User: The target is TsaE, a tRNA threonylcarbamoyladenosine biosynthesis protein from Bacillaceae: MVAWKLIVETSDEMKRLARCLGEVLKAGDCVALYGGLGIGKTTFTQGLAQGLGIAKPVNSPTFTLVKEYQGRLPLYHMDLYRLEDPTEELGLEEYWDGDGVVVIEWPEIIRQWLPEDRLDVSMARAQGERRVVSIEATGPRSRRRVSDWMAALGRRDTGSEES

The starting design is a 69-residue minibinder: HLSPEETRRMLRSPARQSIEAEKAEIIVHRGRAHIRIEVPGQPPVPFTINLEQFAEFLDFAEEYREELQ

In silico complex, binder last:
């Protein structure tokens, strides 16, 4: 068994981490975000959206379950915090069969209906302002994406840009 | 810190890797992957690689998984 954790010191680092993921995501990819209220799921989604080239602010849906944005791929941002009956939302599967990327906050209530091949990202507090970001890739598509993600992150960290 | 050749040798031992590494713990912090592998009957071996080497590690592990199928 392989346990994957990233230590993130600041919200800016969280956005940069997520931006690198957004730069490598492909149509059909699904990212499920776990963690308590205020832990950084929306910050991660904002960074991911930046990596897709979405310039407008990305905020959690309040009156619908899904918001749609357009970058280099469509982004379907779902927030299931207020969902009470998961059987009423069976049509959500159409989104991860489509041509875009799905990001799901609070996925627990529909966990058994999530795509089998997905990226699970869990966030928890650590000492001080740190976050521990735990990564689980559940299939071959998501495992390839994690490799792409770490390569992209490594290129940014090892490149001396200017200065 | 492992050299690129040491990393490739570790990744290119699929028969040994299928034998029962029970746990691998990976912590990514400040652009490095800190890896600790536990194999029954042997002391744990901690090592650290950069993220590009880590991506290569993941790619080799996926190739190994595909060969077994």
């Amino acid at each position: 068994m392989v346990a994957w954790k990233l230590i993130v010191e600041t919200s800016d680092e969280m956005k940069r981490l997520a931006r690198c993921l957004g730069e490598v995501l492909k149509a059909g990819d699904c990212v499920a975000l776990y963690g308590g209220l205020g832990i950084g799921k929306t910050t991660f989604t904002q960074g991911l959206a930046q990596g897709l080239g979405i310039a407008k602010p990305v905020n959690s849906p309040t009156f619908t379950l899904v918001k749609e944005y357009q970058g280099r791929l469509p982004l379907y941002h779902m927030d299931l915090y207020r969902l009470e009956d998961p059987t009423e939302e069976l049509g959500l599967e159409e989104y991860w069969d489509g041509d875009g990327v799905v990001v799901i906050e609070w996925p627990e209530i529909i966990r058994q209906w999530l795509p089998e091949d997905r990226l699970d990202v869990s966030m928890a507090r650590a000492q001080g302002e740190r976050r521990v970001v735990s990564i689980e890739a559940t299939g071959p598509r998501s495992r390839r994406r994690v490799s792409d993600w770490m390569a992209a992150l490594g290129r940014r960290d090892t490149g001396s840009e200017e200065s | 810190h492992l050299s690129p050749e040491e990393t490739r040798r570790m990744l290119r031992s699929p028969a040994r890797q299928s034998i029962e590494a029970e746990k691998a713990e990976i912590i990514v912090h400040r652009g490095r992957a800190h890896i600790r592998i536990e194999v029954p009957g042997q002391p744990p071996v901690p090592f650290t690689i950069n993220l590009e080497q880590f991506a290569e590690f993941l790619d080799f592990a996926e190739e190994y998984r595909e060969e077994l199928q």

How does it sit on the target?

Expert: It has no dependable placement at this stage. All structures and changes in binding discussed here come from computation, not measurement. Each round is compared with the parent, the best design so far.

User: What happens with E20M+A24S?

Expert: The modelled interface improves, and this becomes the parent. The binder now settles into position, with M20 in its first helix grazing target V2, while S24 in its first strand makes no lasting contact. So little contact hardly explains the gain.

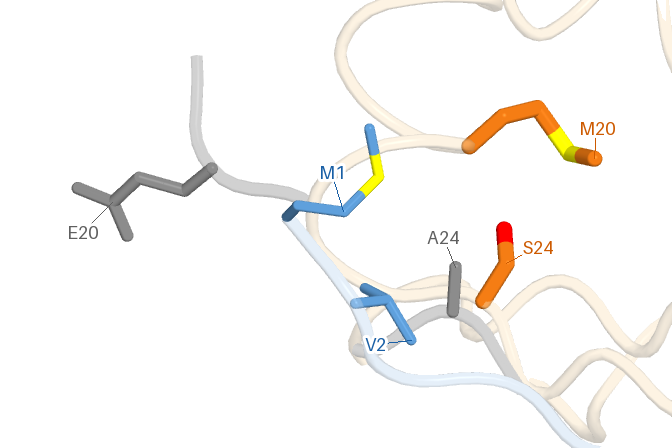
E20M+A24S near target M1 and V2, with old side chains gray, new ones orange and target residues blue. Throughout, dashed lines are the polar contacts of just the one model drawn; the discussion ignores those that don't recur across predictions.

User: And F54M+A55H?

Expert: The modelled interface deteriorates sharply, leaving no reliable placement. In the binder's second helix, F54 lies against target W4 and M150, while A55 nestles among target S147, M150 and A151, its backbone hydrogen-bonding to S147. Losing the aromatic ring or crowding alanine's niche could be responsible.

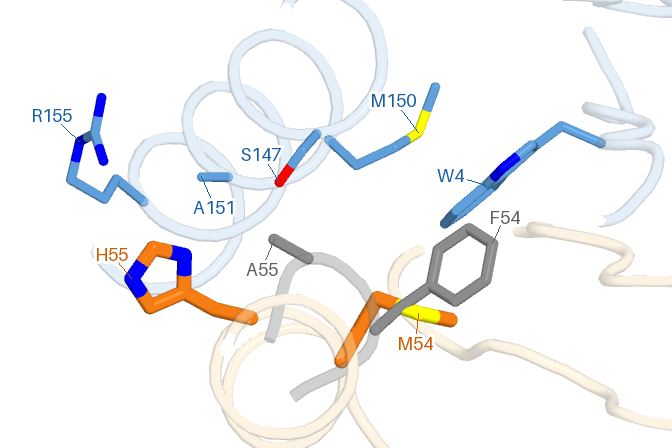
F54M+A55H beside target W4, S147, M150 and A151.

User: What about S24D+R65G?

Expert: Here the modelled interface deteriorates greatly, and the pose becomes uncertain. Binder S24 has no steady partner, but R65 leans on target R143 despite their shared positive charge. Glycine removes that contact and may loosen the second helix.

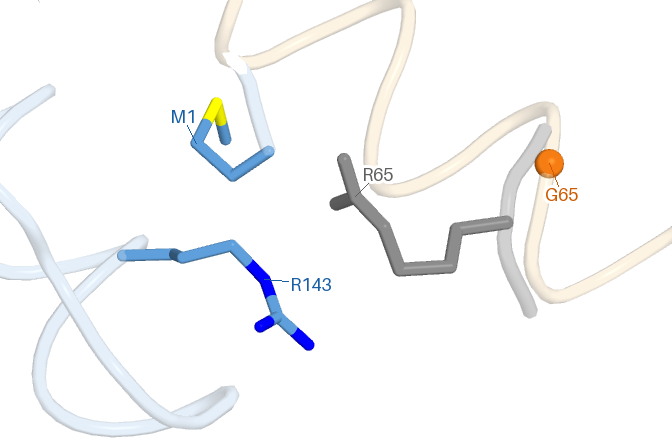
R65G, overlaid on the parent's pose, near target M1 and R143.

User: How does A21L+L58M fare?

Expert: The modelled interface deteriorates badly, with no settled pose. Binder A21 is a loop residue without a regular partner, whereas L58 in the second helix rests against target V146 and S147. Flexible methionine may fit there less snugly.

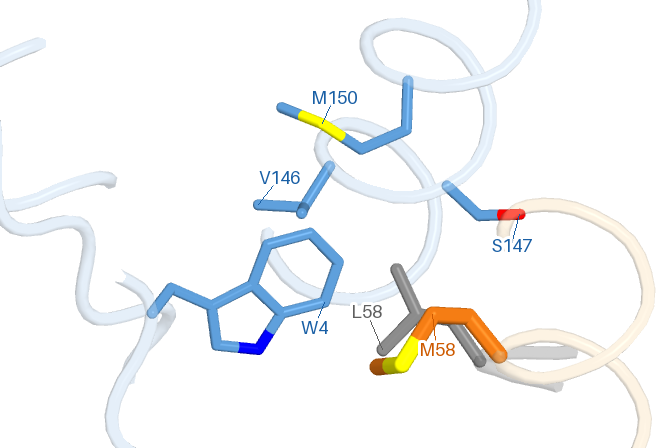
L58M among target W4, V146, S147 and M150.

User: Next is A55S+L58E.

Expert: The modelled interface deteriorates steeply, and the binder's placement is lost. Serine adds a hydroxyl beside target M150 and A151, and glutamate replaces the leucine touching target V146. Partly burying that charge could be costly.

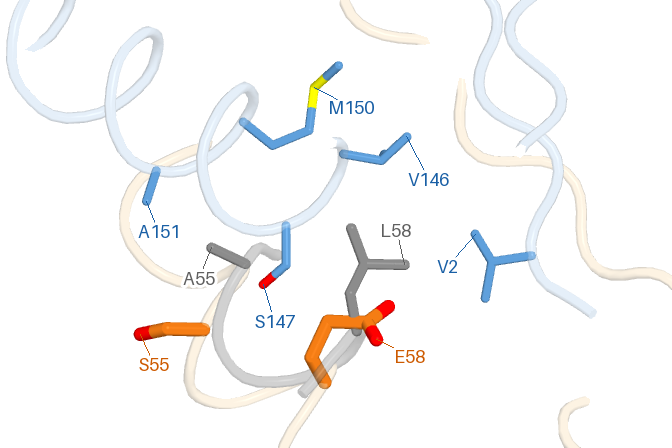
A55S+L58E near target V146, S147, M150 and A151.

User: What does S18L+Q53E do?

Expert: The modelled interface improves greatly, making this the parent. In the binder's first helix, L18 brushes target V2, where serine made no steady contact. Position 53 has no regular partner before or after, and binder L58 loses touch with target V146. These small changes leave the size of the gain unexplained.

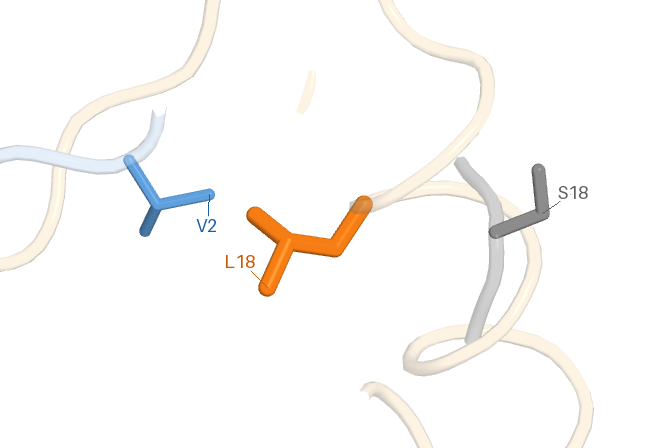
S18L beside target V2, with the old binder overlaid on the new pose.

User: And E52F+R65Q?

Expert: This time the modelled interface deteriorates. Binder E52, in the second helix, lies along target G154 and R155, but phenylalanine only skims G154. Q65 removes the charge repulsion yet merely grazes target M1 and R143. Thinner contact at both sites is a plausible cause.

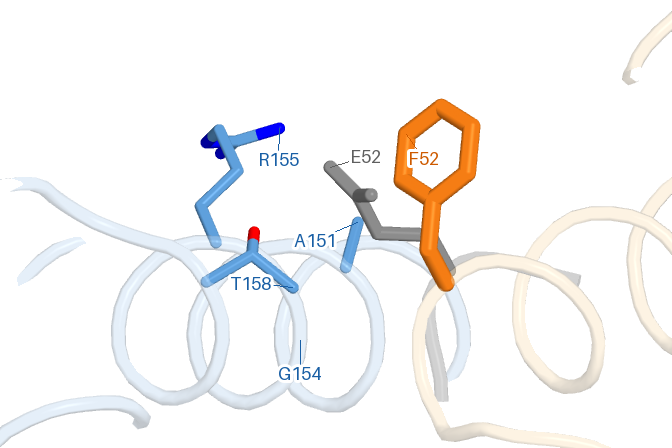
E52F near target A151, G154, R155 and T158.

User: What comes of A55P+L58H?

Expert: The modelled interface deteriorates severely, with no trustworthy pose. Proline tends to disrupt helices, and it lands where the binder's backbone hydrogen-bonds to target S147. Histidine also replaces the leucine touching that serine with a polar ring.

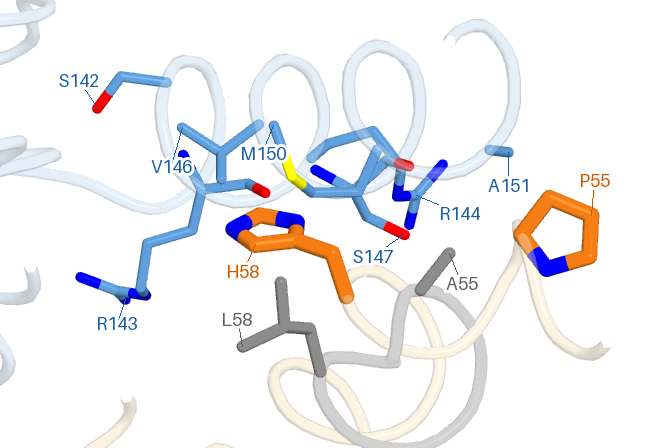
A55P+L58H, overlaid on the parent's pose, near target S147, M150 and A151.

User: How about L18V+L58Q?

Expert: There is a large deterioration in the modelled interface, and placement becomes unreliable. The shorter valine may not reach target V2, while glutamine puts a polar amide in place of the leucine against target S147. Either could matter.

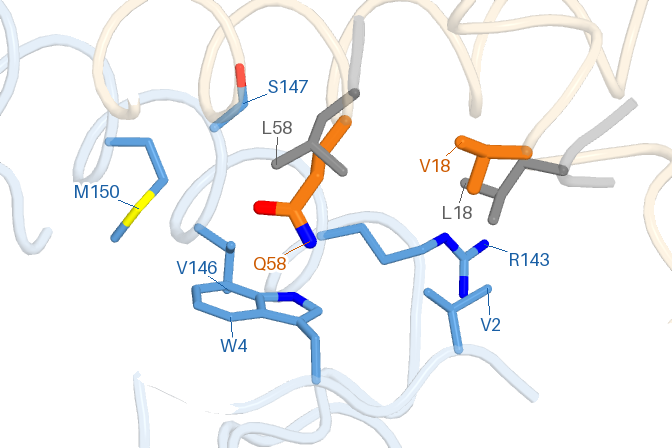
L18V+L58Q, overlaid on the parent's pose, near target V2, W4 and S147.

User: What about H29F+R30M?

Expert: The modelled interface deteriorates heavily, and no clear pose remains. Binder H29, in the first strand, touches target I7 and hydrogen-bonds to target E9. R30, in the following loop, forms a salt bridge with E9, despite the nearby positive target R130. Neither nonpolar replacement can supply those bonds, which probably explains the loss.

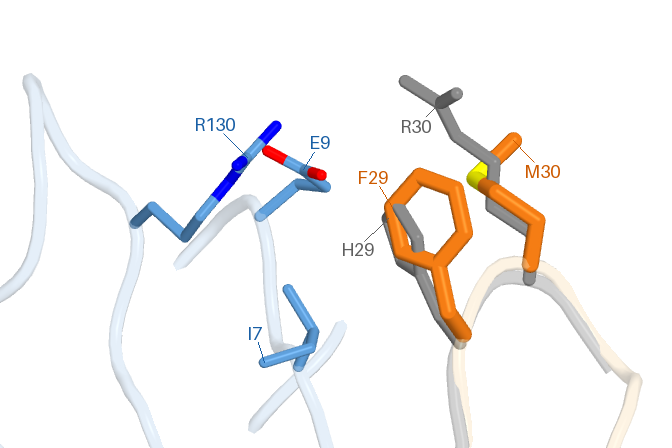
H29F+R30M, overlaid on the parent's pose, beside target I7, E9 and R130.

User: And P14R+E52L?

Expert: With this pair the modelled interface improves, and both substitutions enter the parent. Binder L52 keeps glutamate's contacts with target G154 and R155 and also reaches target A151. Leucine may fit this shallow helical surface better than glutamate or the rigid phenylalanine. Position 14, in the first helix, has no steady partner either way, though an indirect contribution is possible.

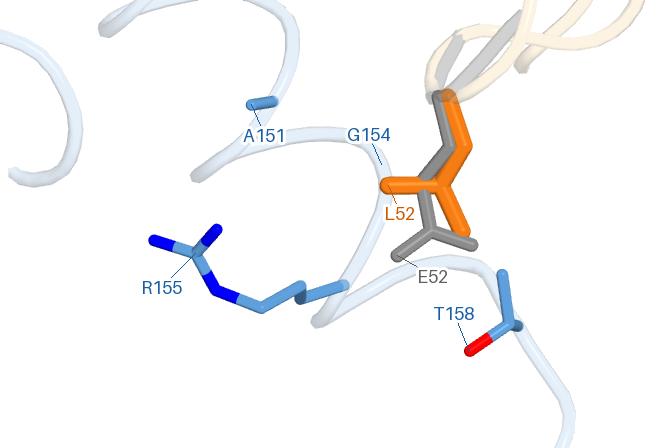
E52L against target A151, G154, R155 and T158.

User: What follows from L18Q+A55V?

Expert: The modelled interface deteriorates substantially. Binder Q18 loses leucine's contact with target V2. V55 still meets target M150 and A151, but the backbone hydrogen bond to target S147 disappears, as do the binder's F54 contact with M150, L58 contact with S147 and R30 salt bridge. Branched valine may push the helix away, and new backbone bonds to target M1 and A3 evidently fail to compensate.

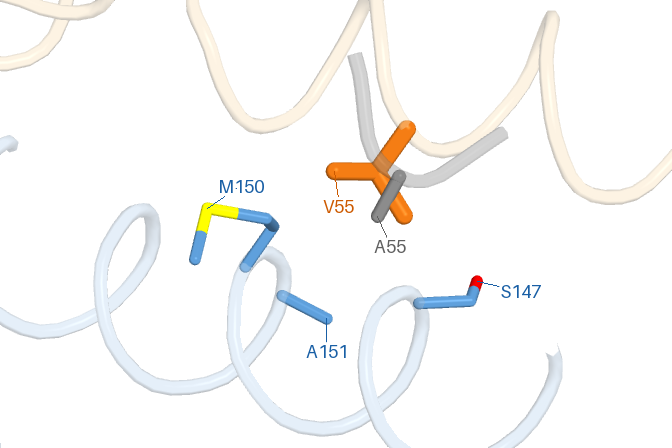
A55V beside target S147, M150 and A151.

User: How does A55S+L58Y turn out?

Expert: The modelled interface deteriorates. Binder S55 retains the contacts with target M150 and A151 and hydrogen-bonds to the backbone of target S147. Y58 trades S147 for target V2, W4, R143 and V146, but binder L51 loses target G154 and R65 loses R143. The larger ring may gain local contact at the expense of the helix's overall fit.

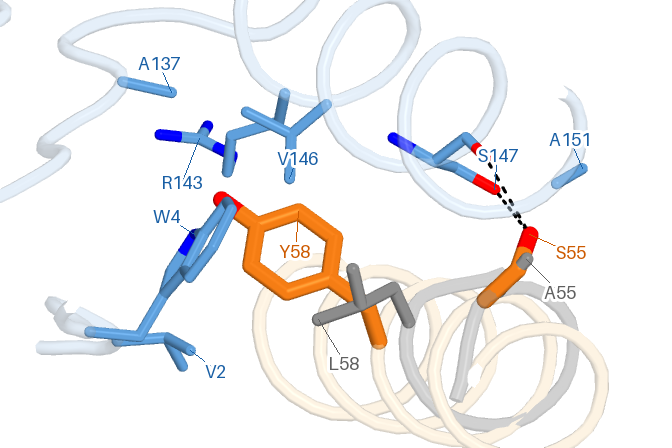
A55S+L58Y among target V2, W4, R143, V146, S147 and A151.

User: And A55M+L58M?

Expert: The modelled interface deteriorates drastically, leaving the pose undefined. Methionine is probably too long for alanine's niche by target M150 and A151. However, L58M, which alters the contact with target S147, also featured in an earlier large loss, so the blame is uncertain.

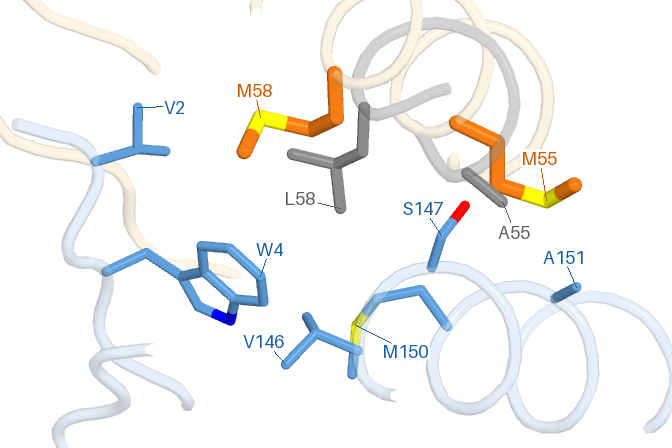
A55M+L58M near target W4, S147, M150 and A151.

User: What does L51A+L58I do?

Expert: The modelled interface deteriorates, and the pose shifts. In the binder's second helix, L51 covers target L153 and G154, whereas alanine touches G154 and D157. I58 adds target W4, and new backbone bonds form to target M1 and A3, but binder V28 loses W4 and L52 loses target A151 and G154. Shrinking position 51 may remove a hydrophobic anchor.

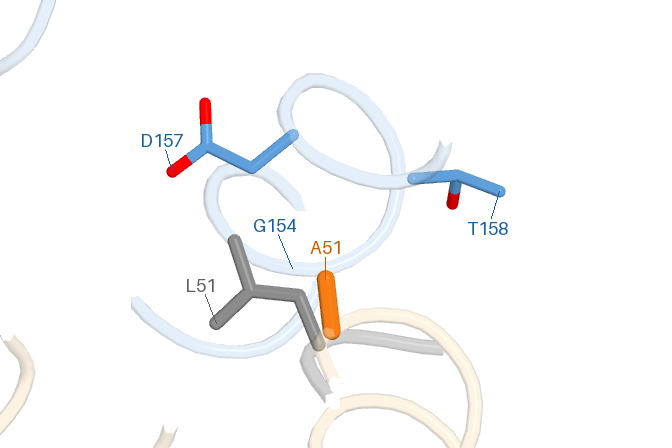
L51A near target G154, D157 and T158, with the old binder overlaid on the new pose.

User: What about R30K+L51M?

Expert: Again the modelled interface deteriorates. Binder M51 keeps target L153 and G154 and adds M150, but K30 only brushes target E9, without arginine's salt bridge. That loss is the likelier cause, suggesting that positive charge alone is insufficient.

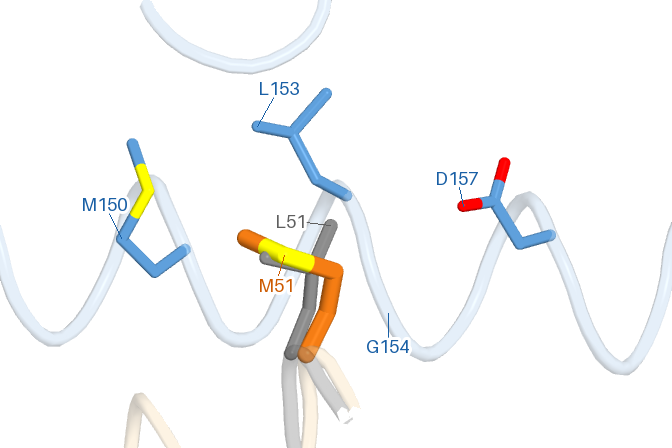
L51M beside target M150, L153, G154 and D157.

User: And I27L+R65L?

Expert: A deterioration in the modelled interface follows. Binder L27 keeps target I7 and adds K5, while L65 still touches target R143 without repulsion. The contacts do not explain this result, though leucine generally suits a strand less well than isoleucine.

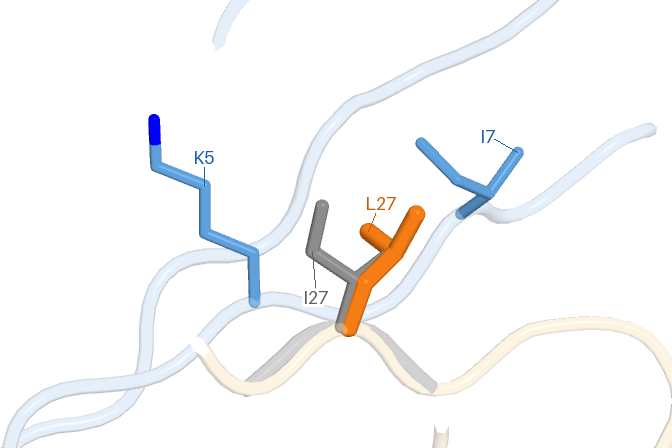
I27L beside target K5 and I7.

User: What happens with V28F+R65E?

Expert: The modelled interface deteriorates dramatically, and the binder has no dependable position. Binder V28 sits against target W4 and L6, its backbone hydrogen-bonding to target K5 and I7. Phenylalanine may crowd this strand pairing. E65 could in principle attract target R143, but any such benefit fails to rescue the pair.

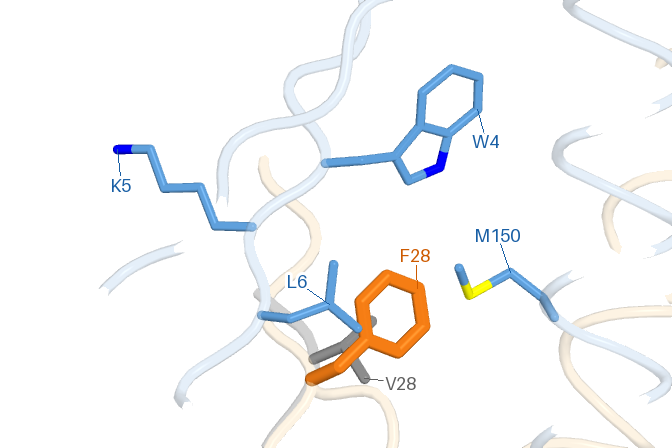
V28F among target W4, K5, L6 and M150.

User: Which design is best overall, and what does this target want?

Expert: The best carries P14R+S18L+E20M+A24S+E52L+Q53E. Its modelled interface is confidently placed and greatly improved over the start: HLSPEETRRMLRSRARQLIMAEKSEIIVHRGRAHIRIEVPGQPPVPFTINLLEFAEFLDFAEEYREELQ

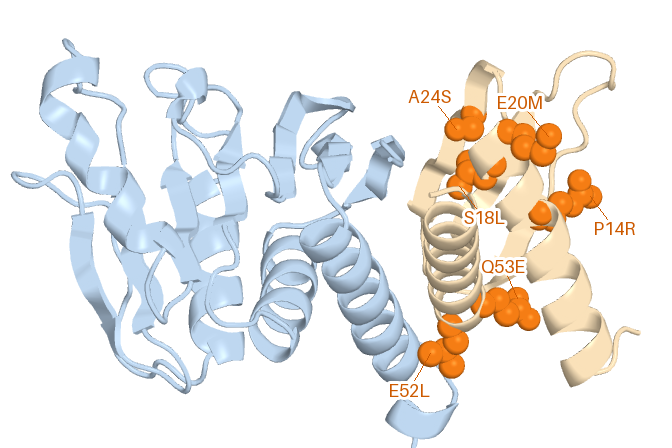
The final complex, with the target pale blue, the binder pale orange and side chains that differ from the start as orange spheres.

The predictions favor a binder that pairs a strand with the target's first strand and lays a helix against the target helix carrying R143 through R155. On the binder's strand, I26 and V28 provide backbone hydrogen bonds, and their branched side chains, with I27, cover target W4, L6 and I7. Binder H29 and R30 supply a hydrogen bond and a salt bridge to target E9, while L18 adds a hydrophobic touch at target V2.

On the binder's second helix, the predictions favor leucines at 51, 52 and 58, aromatic F54 against target W4 and M150, and a small alanine at 55. Binder D59 hydrogen-bonds to target S147, and E62 forms a salt bridge with target R143. R65 is worth retaining despite its charge, since every variant replacing it fares worse.

They argue against extra bulk at binder positions 28 and 55, proline at 55, polar residues at 58 and loss of the bonds to target E9. Because every substitution comes paired with another, these individual preferences remain inferences.